The site addressed here, on the bacterial ferric uptake regulation protein, posed a mixed chemical problem. Its helices and loops presented flexible, positively charged arginines alongside aliphatic side chains and exposed backbone, and a binder had to compensate each polar group that it removed from water.

Target sequence: MNNLLEKKAVDFCIKNKHRLTVPRLNVLKILTSSSKPMTAYQILKKLGELMDNPKPPTAYRAIEFWKKYNFVHRIESLNAYSVCSSNHLHSGGQFMICNDCGKVIETHLCSLPSAFKKILKEQMFTLSNWNLEISGVCKKCS

Starting minibinder, 63 residues: SLIRKEAFYVYRNYPADDPNDPDEREFYFKFEGDLYLAKAEKLTDEDPDEEENYKFTISKVLQ

The predicted pose of the binder on its target:
Amino acid sequence: MNNLLEKKAVDFCIKNKHRLTVPRLNVLKILTSSSKPMTAYQILKKLGELMDNPKPPTAYRAIEFWKKYNFVHRIESLNAYSVCSSNHLHSGGQFMICNDCGKVIETHLCSLPSAFKKILKEQMFTLSNWNLEISGVCKKCS
Amino acid sequence: SLIRKEAFYVYRNYPADDPNDPDEREFYFKFEGDLYLAKAEKLTDEDPDEEENYKFTISKVLQ
């Protein structure tokens, strides 16, 4: 155990009485070791290097467990998953994604911008979830 | 032993997603401040609340 997020995940499972299965911890280790987001299929392939012939549902359930408890975010535009770099609780994901190296910078935005809140009222649309994903080029790749 | 009793308690009382997936029978737990890895093997289909109906292989996780 050599990562702060992994230590937090162990403590979370103990405190909240979730069984920390080998697939659950291995999925988290895979994602924390990755410099860029990974698809569920890429995670399954990496899991096969750590476990004997893991089944796809085993990987998918472990990913959804960490997503449910905000250790992992799904990046919708990439259909991929990344560990959360922030302890902030917010109603969506805000990410800047480098087109060149795949680096993801998680940002913090406390609430939906007011211009969008006004549009929701005008359309009589009930908000349940929102995300902000910005594509561009990071400083390193500029 | 006390560490075996703790592994049994965690296995029976901390839920996982699929009881039929053998990969979910290996799990981590803490005992006396240290982290351990347990593998549970059910020896019979009899009473699931009897500790003696299980074999636990337990090893300490090196940090």
């Amino acid at each position: 155990m050599n990562n702060l997020l992994e230590k937090k995940a162990v403590d979370f499972c103990i405190k909240n009485k979730h069984r920390l299965t080998v697939p659950r911890l291995n999925v988290l280790k895979i994602l924390t070791s990755s410099s860029k987001p990974m698809t569920a299929y890429q995670i399954l392939k990496k899991l096969g290097e750590l476990m004997d012939n893991p089944k796809p549902p085993t990987a998918y359930r472990a990913i959804e467990f960490w997503k449910k408890y905000n250790f992992v975010h799904r990046i919708e535009s990439l259909n991929a998953y990344s560990v959360c770099s922030s302890n902030h609780l917010h109603s969506g994901g805000q990410f800047m994604i480098c087109n060149d190296c795949g680096k993801v910078i998680e940002t913090h935005l406390c609430s939906l911008p007011s211009a969008f809140k006004k549009i929701l009222k005008e359309q009589m649309f009930t908000l349940s979830n929102w995300n902000l994903e910005i594509s561009g080029v990071c400083k390193k790749c500029s | 032993s006390l560490i075996r009793k703790e592994a049994f308690y965690v296995y029976r009382n901390y839920p996982a997603d699929d009881p039929n997936d053998p990969d979910e029978r290996e799990f981590y737990f803490k005992f006396e401040g240290d982290l351990y890895l347990a593998k549970a093997e059910k020896l019979t289909d009899e009473d699931p609340d009897e500790e003696e109906n299980y074999k636990f292989t337990i090893s300490k996780v090196l940090q």

All structures were computed, and the binding effects estimated from them have not been tested by experiment. Residues below belong to the binder unless assigned to the target.

In the starting model, E26 and Y28 of the first strand paired with the backbone of target V22 and L20, while K30 reached target D11 and I14. Y11, Y14 and F27 gathered around target R19, and an acidic loop faced target R24, T58 and R61. Each design was compared with the baseline, meaning the best sequence up to that point.

## Design 1

D18→T + E26→F, compared with the starting baseline, was predicted to reduce affinity sharply. Loop residue D18 had formed a salt bridge with target R61, and E26 had lain against target V22. The variant could not be placed reliably on the target. Removing negative charge near a basic surface may have contributed, but the mutations were not separated.

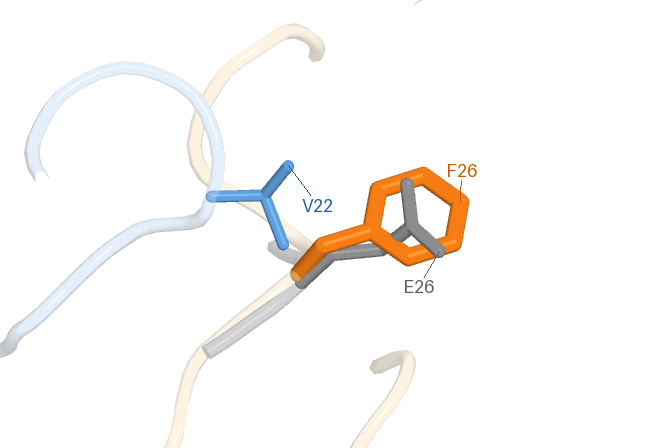
E26→F beside target V22, with the old side chain in gray, the new one in orange and the target in blue. Only one of the repeated predictions is pictured each time, with dashes for its possible hydrogen bonds; some don't hold up in repeat predictions, and the text doesn't count them.

## Design 2

The E24→K + L37→R variant was modelled to bind far worse. Loop residue E24 had touched target R19 and T21 and paired with target R61, whereas L37, on the second strand, only grazed target V22. No dependable complex emerged, plausibly because the added positive charges were repelled by the target's arginines.

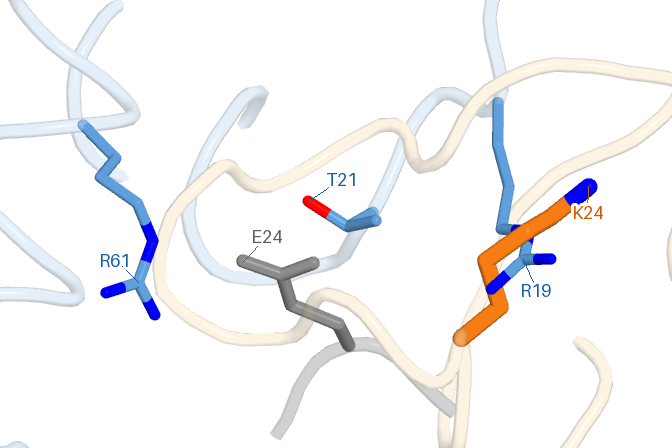
E24→K, overlaid on the earlier design's pose, with target R19, T21 and R61.

## Design 3

Predicted binding strength for A16→G + N20→G + P48→E was higher than for the baseline. A16 had rested against target R19, while G16 only brushed target R19 and R24. Loop positions 20 and 48 made no persistent contact before or after. The contacts did not explain the gain, although glycine may have eased the loop's backbone geometry. All three mutations were carried forward.

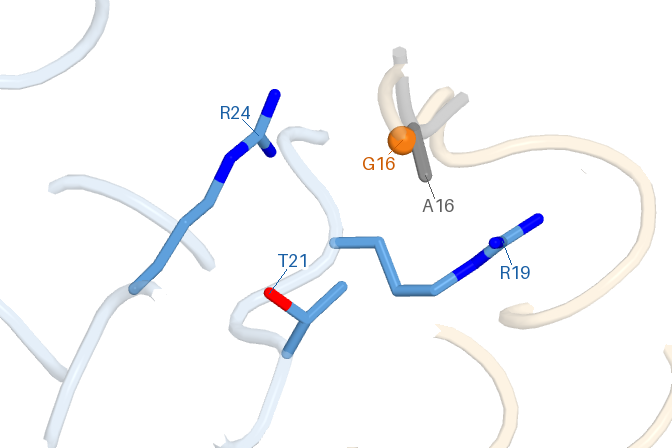
A16→G with target R19, T21 and R24.

## Design 4

For P22→E + E24→G, the computed result was improved binding. G24 gave up the glutamate's salt bridge to target R61 and made a backbone hydrogen bond to target R19, while position 22 had no stable contact in either form. D23 left target M51, paired with target R61 and took over from D21 the hydrogen bond to target T58. The loop appeared to have rearranged so that another carboxylate served the arginine. Both mutations entered the baseline.

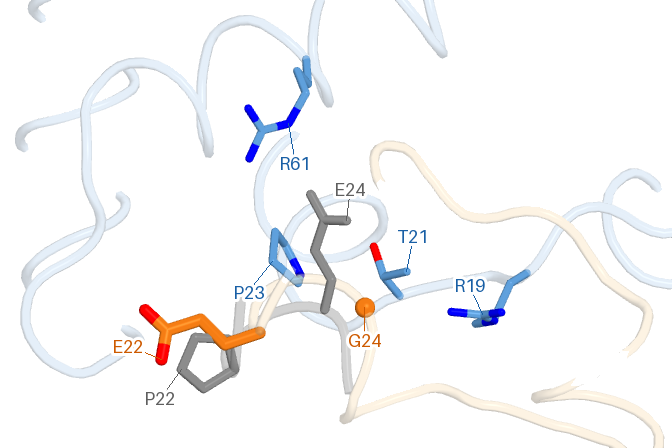
E24→G + P22→E with target R19, T21, P23 and R61.

## Design 5

Relative to the baseline, the binder carrying D17→L + D21→L showed a large predicted loss of affinity. In the loop, D17 had formed a salt bridge with target R24, and D21 with target R61. Leucine resembles aspartate in shape but cannot form an ion pair, which may explain why no convincing binding mode was found.

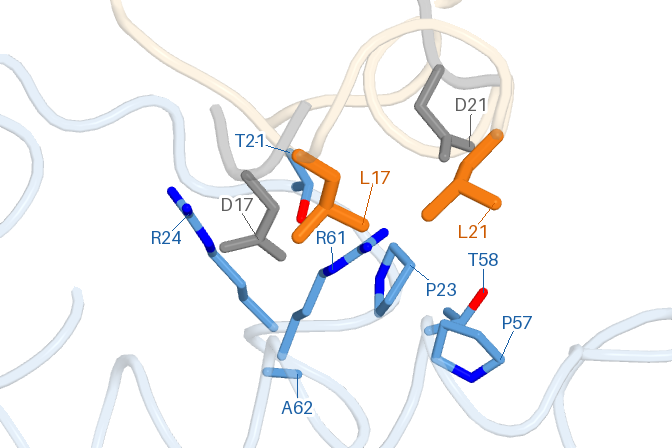
D17→L + D21→L with target residues including R24, T58 and R61.

## Design 6

E26→R + F27→L was predicted to weaken affinity greatly against the baseline. These strand residues had leaned on target V22 and R19, respectively, and the variant's position was uncertain. Charge reversal near a basic site and loss of an aromatic face beside arginine were both plausible causes.

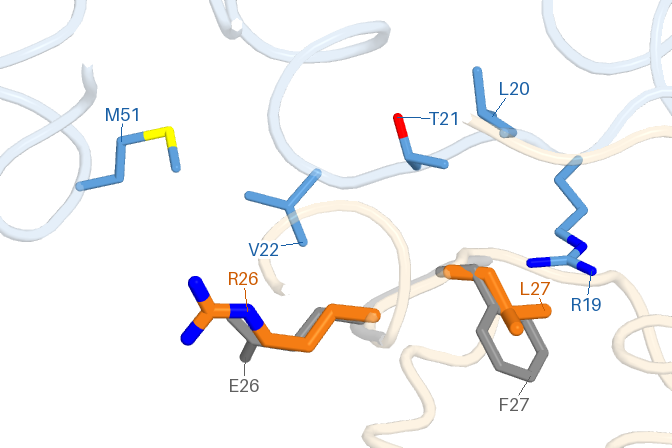
E26→R + F27→L with target R19, L20, T21, V22 and M51.

## Design 7

The Y11→N + Q63→F variant was expected to bind much worse. Y11, in the first helix, had packed against target R19 and shared a backbone hydrogen bond with it, while terminal Q63 had no lasting contact. The new contacts could not be assigned, but loss of the tyrosine ring seemed the likelier cause.

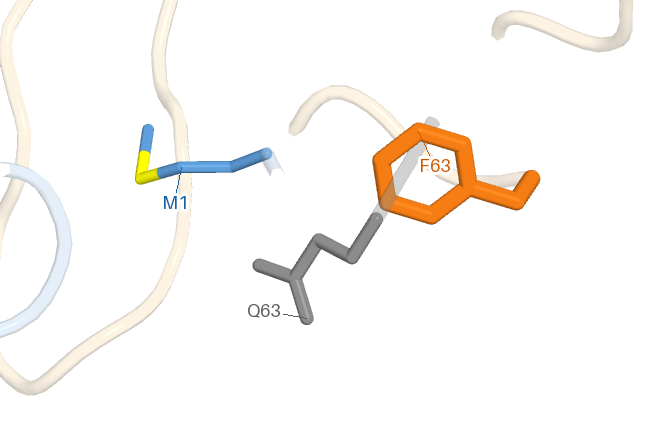
Q63→F, superimposed on the earlier design's pose, with target M1.

## Design 8

Computed binding strength for D17→I + E26→W fell far below the baseline. I17 lay against target T21, abandoning the aspartate's salt bridge to target R24 and its packing with target R61. D23 also lost its ion pair with target R61 and gained contact with target P23. Because W26 preserved the backbone pairing and packing with target V22, the loop was the more probable source of the loss.

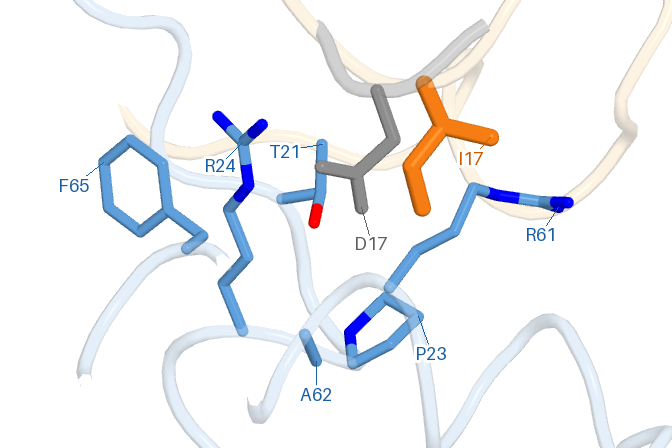
D17→I with target residues including T21, P23, R24 and R61.

## Design 9

For Y14→V + D23→Y + L37→Q, the prediction was that binding deteriorated severely. Loop residue Y14 had covered target K17, H18 and R19, D23 had engaged target T58 and R61, and L37 had been peripheral. The variant had no well-defined bound position. Valine lacks tyrosine's reach and tyrosine lacks aspartate's charge, so either loop mutation could have been costly.

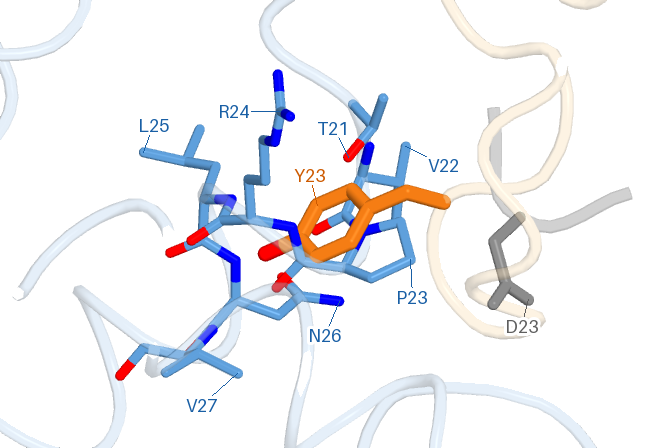
D23→Y, overlaid on the earlier design's pose, with target T21 through V27.

## Design 10

In comparison to the baseline, the binder carrying Y9→E + G24→S showed a loss of modelled affinity. Helix position 9 gave up a glancing contact with target K17, and S24 retained the backbone hydrogen bond to target R19. These small differences left the result unexplained, although the loop may have preferred a conformation more accessible to glycine.

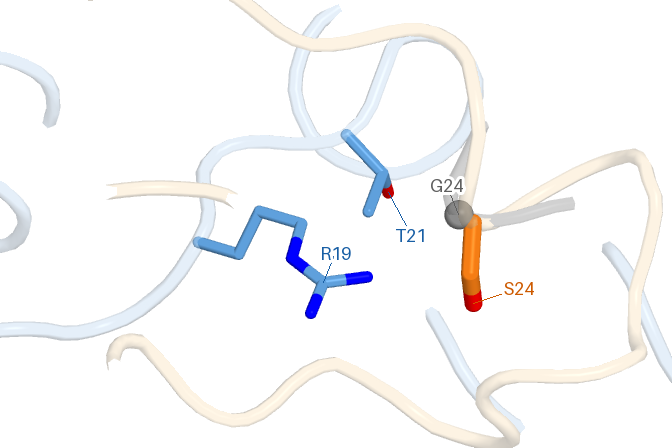
G24→S with target R19 and T21.

## Design 11

V10→E + K30→Y, set against the baseline, was predicted to lower affinity drastically. K30 had formed a salt bridge with target D11 while lying along target I14, and helical V10 had scarcely reached target R19. No trustworthy complex was obtained. Tyrosine could not supply the ion pair, and glutamate may also have disturbed the helix's packing within the binder.

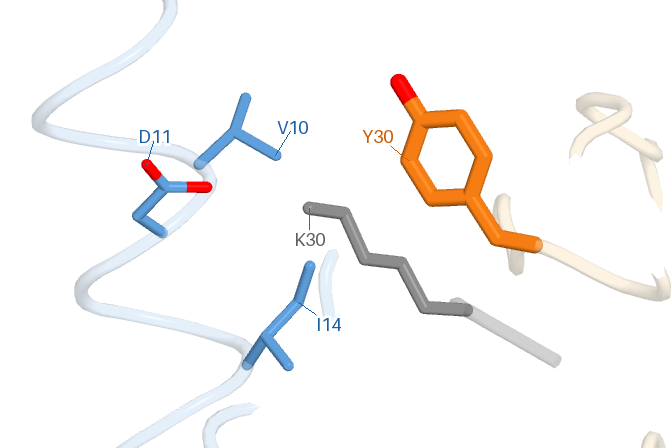
K30→Y with target V10, D11 and I14.

## Design 12

The G16→D + E26→M variant was computed to bind worse. M26 kept the strand's contacts with target V22, and D16 lightly touched target R19 and T21. However, P15 lost its backbone pairing with target R19, and D17 no longer rested on target R61. These losses on either side of position 16 suggested that aspartate had distorted the loop, despite offering a complementary charge.

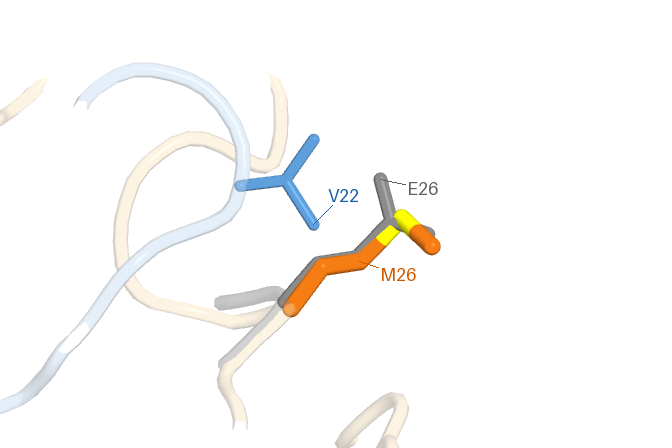
E26→M with target V22.

## Design 13

Binding strength for D17→V + D23→L was predicted to be far lower than for the baseline. V17 merely skimmed target R19 and T21, with no salt bridge to target R24. L23 packed against target M51 and T58 but lacked the aspartate's hydrogen bond to that threonine and its ion pair with target R61. Nonpolar contact apparently did not compensate for these polar interactions.

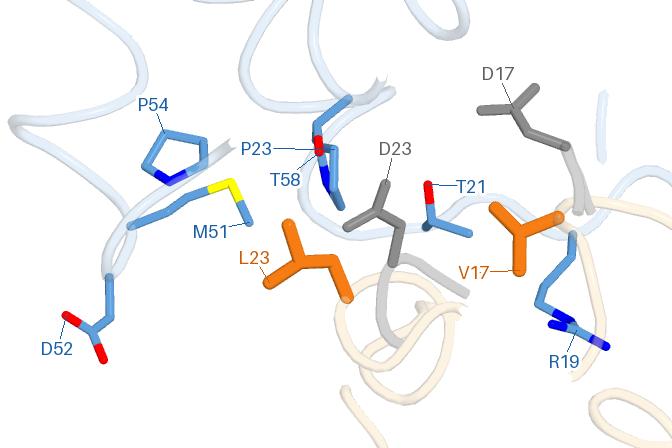
D23→L + D17→V with target residues including R19, T21, M51 and T58.

## Design 14

For D17→Y + E26→W + Y28→K, the modelled outcome was much weaker binding. Besides removing the charge that paired with target R24, the mutations took away the Y28 ring, which had covered target L20, V22 and L25. The binder could not be positioned with confidence. Since W26 had maintained strand pairing in design 8, positions 17 and 28 were the stronger suspects.

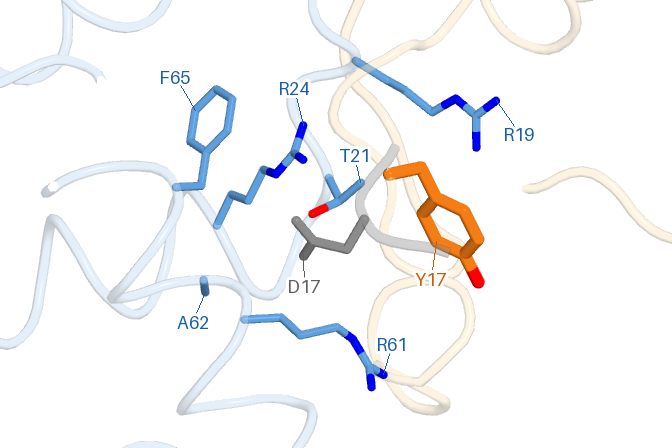
D17→Y, superimposed on the earlier design's pose, with target residues including R19, R24 and R61.

## Design 15

Relative to the baseline, the binder carrying E6→Q + D18→G showed a predicted gain in affinity. Helix position 6 had no sustained target contact, and position 18 only grazed target R61 before and after. D21, however, acquired a salt bridge with target R19. Glycine may have let the neighbouring acids orient better, although a contribution from Q6 could not be excluded. Both mutations were kept.

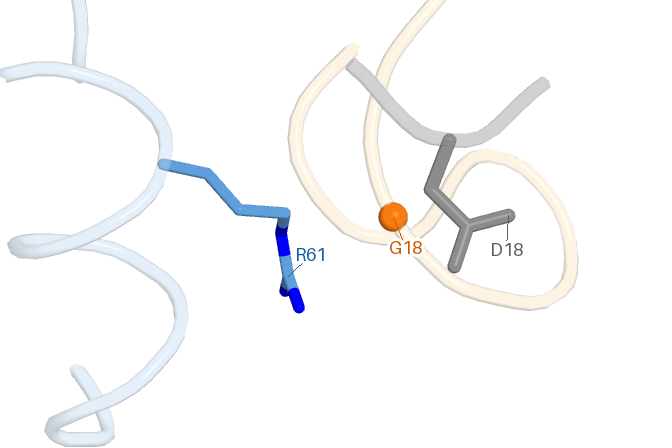
D18→G with target R61.

## Design 16

D17→F + P19→T + F27→I, compared with the new baseline, was predicted to reduce affinity steeply. D17 had formed salt bridges with target R24 and R61, whereas F17 only brushed target R19. T19 lost a marginal contact with target R61, and neither I27 nor Y11 packed firmly against target R19. D21 switched from target R19 to R61, and D23 lost its hydrogen bond to target T58. Disruption of both the charge network and the aromatic cluster probably contributed.

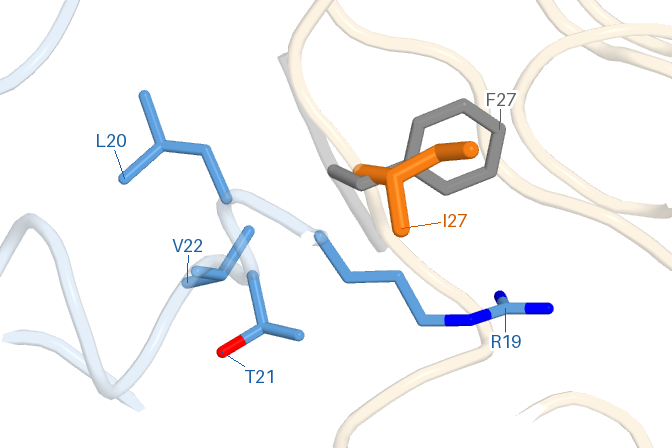
F27→I with target R19, L20, T21 and V22.

## Design 17

The G18→D + K30→E variant was expected to bind worse. E30 still lay along target I14 but lost the salt bridge to target D11, whose charge it now shared. The restored D18 made no lasting contact, and D17 lost its ion pair with target R61. Either change could have accounted for the decline.

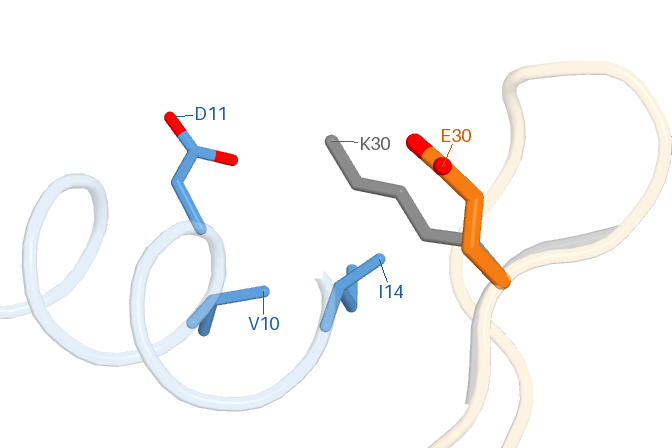
K30→E with target V10, D11 and I14.

## Final design and site preferences

Design 15 was the best overall, with far stronger predicted binding than the start and a confidently modelled interface. It carried E6→Q + A16→G + D18→G + N20→G + P22→E + E24→G + P48→E.

Final sequence: SLIRKQAFYVYRNYPGDGPGDEDGREFYFKFEGDLYLAKAEKLTDEDEDEEENYKFTISKVLQ

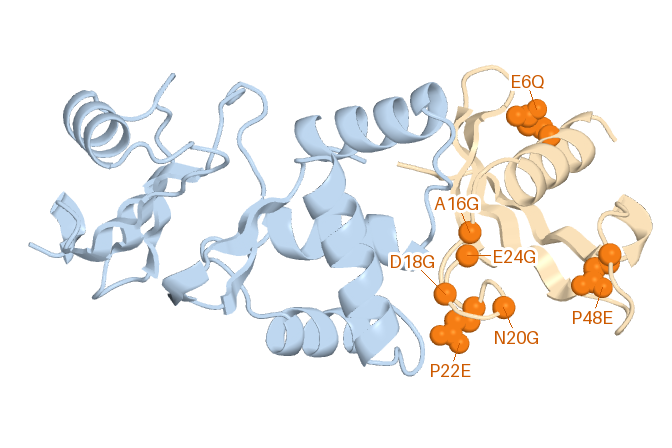
The final complex, with the target in pale blue, the binder in pale orange and side chains that differ from the start as orange spheres.

Because mutations were always combined, preferences at single positions remained inferences. The predictions favored well-placed carboxylates facing the arginines: D17 for target R24 and R61, D21 for target R19, E22 for target R61, and D23 for target T58 and R61. Every improvement introduced glycine into this loop, at positions 16, 18, 20 or 24, sometimes in place of an acid, suggesting that geometry mattered more than total charge.

The models also favored aromatic Y11, Y14 and F27 around target R19, Y28 over target L20, V22 and L25, and a positive K30 beside target D11 and I14. Positions 26 and 28 supplied backbone pairing, which survived tryptophan or methionine at 26, though neither appeared in an improved design. The predictions argued against hydrophobic replacements for D17, D21 or D23, added positive charge near the arginines, removal of the interface rings or the K30 charge, and restoring side chains at glycines 16, 18 and 24.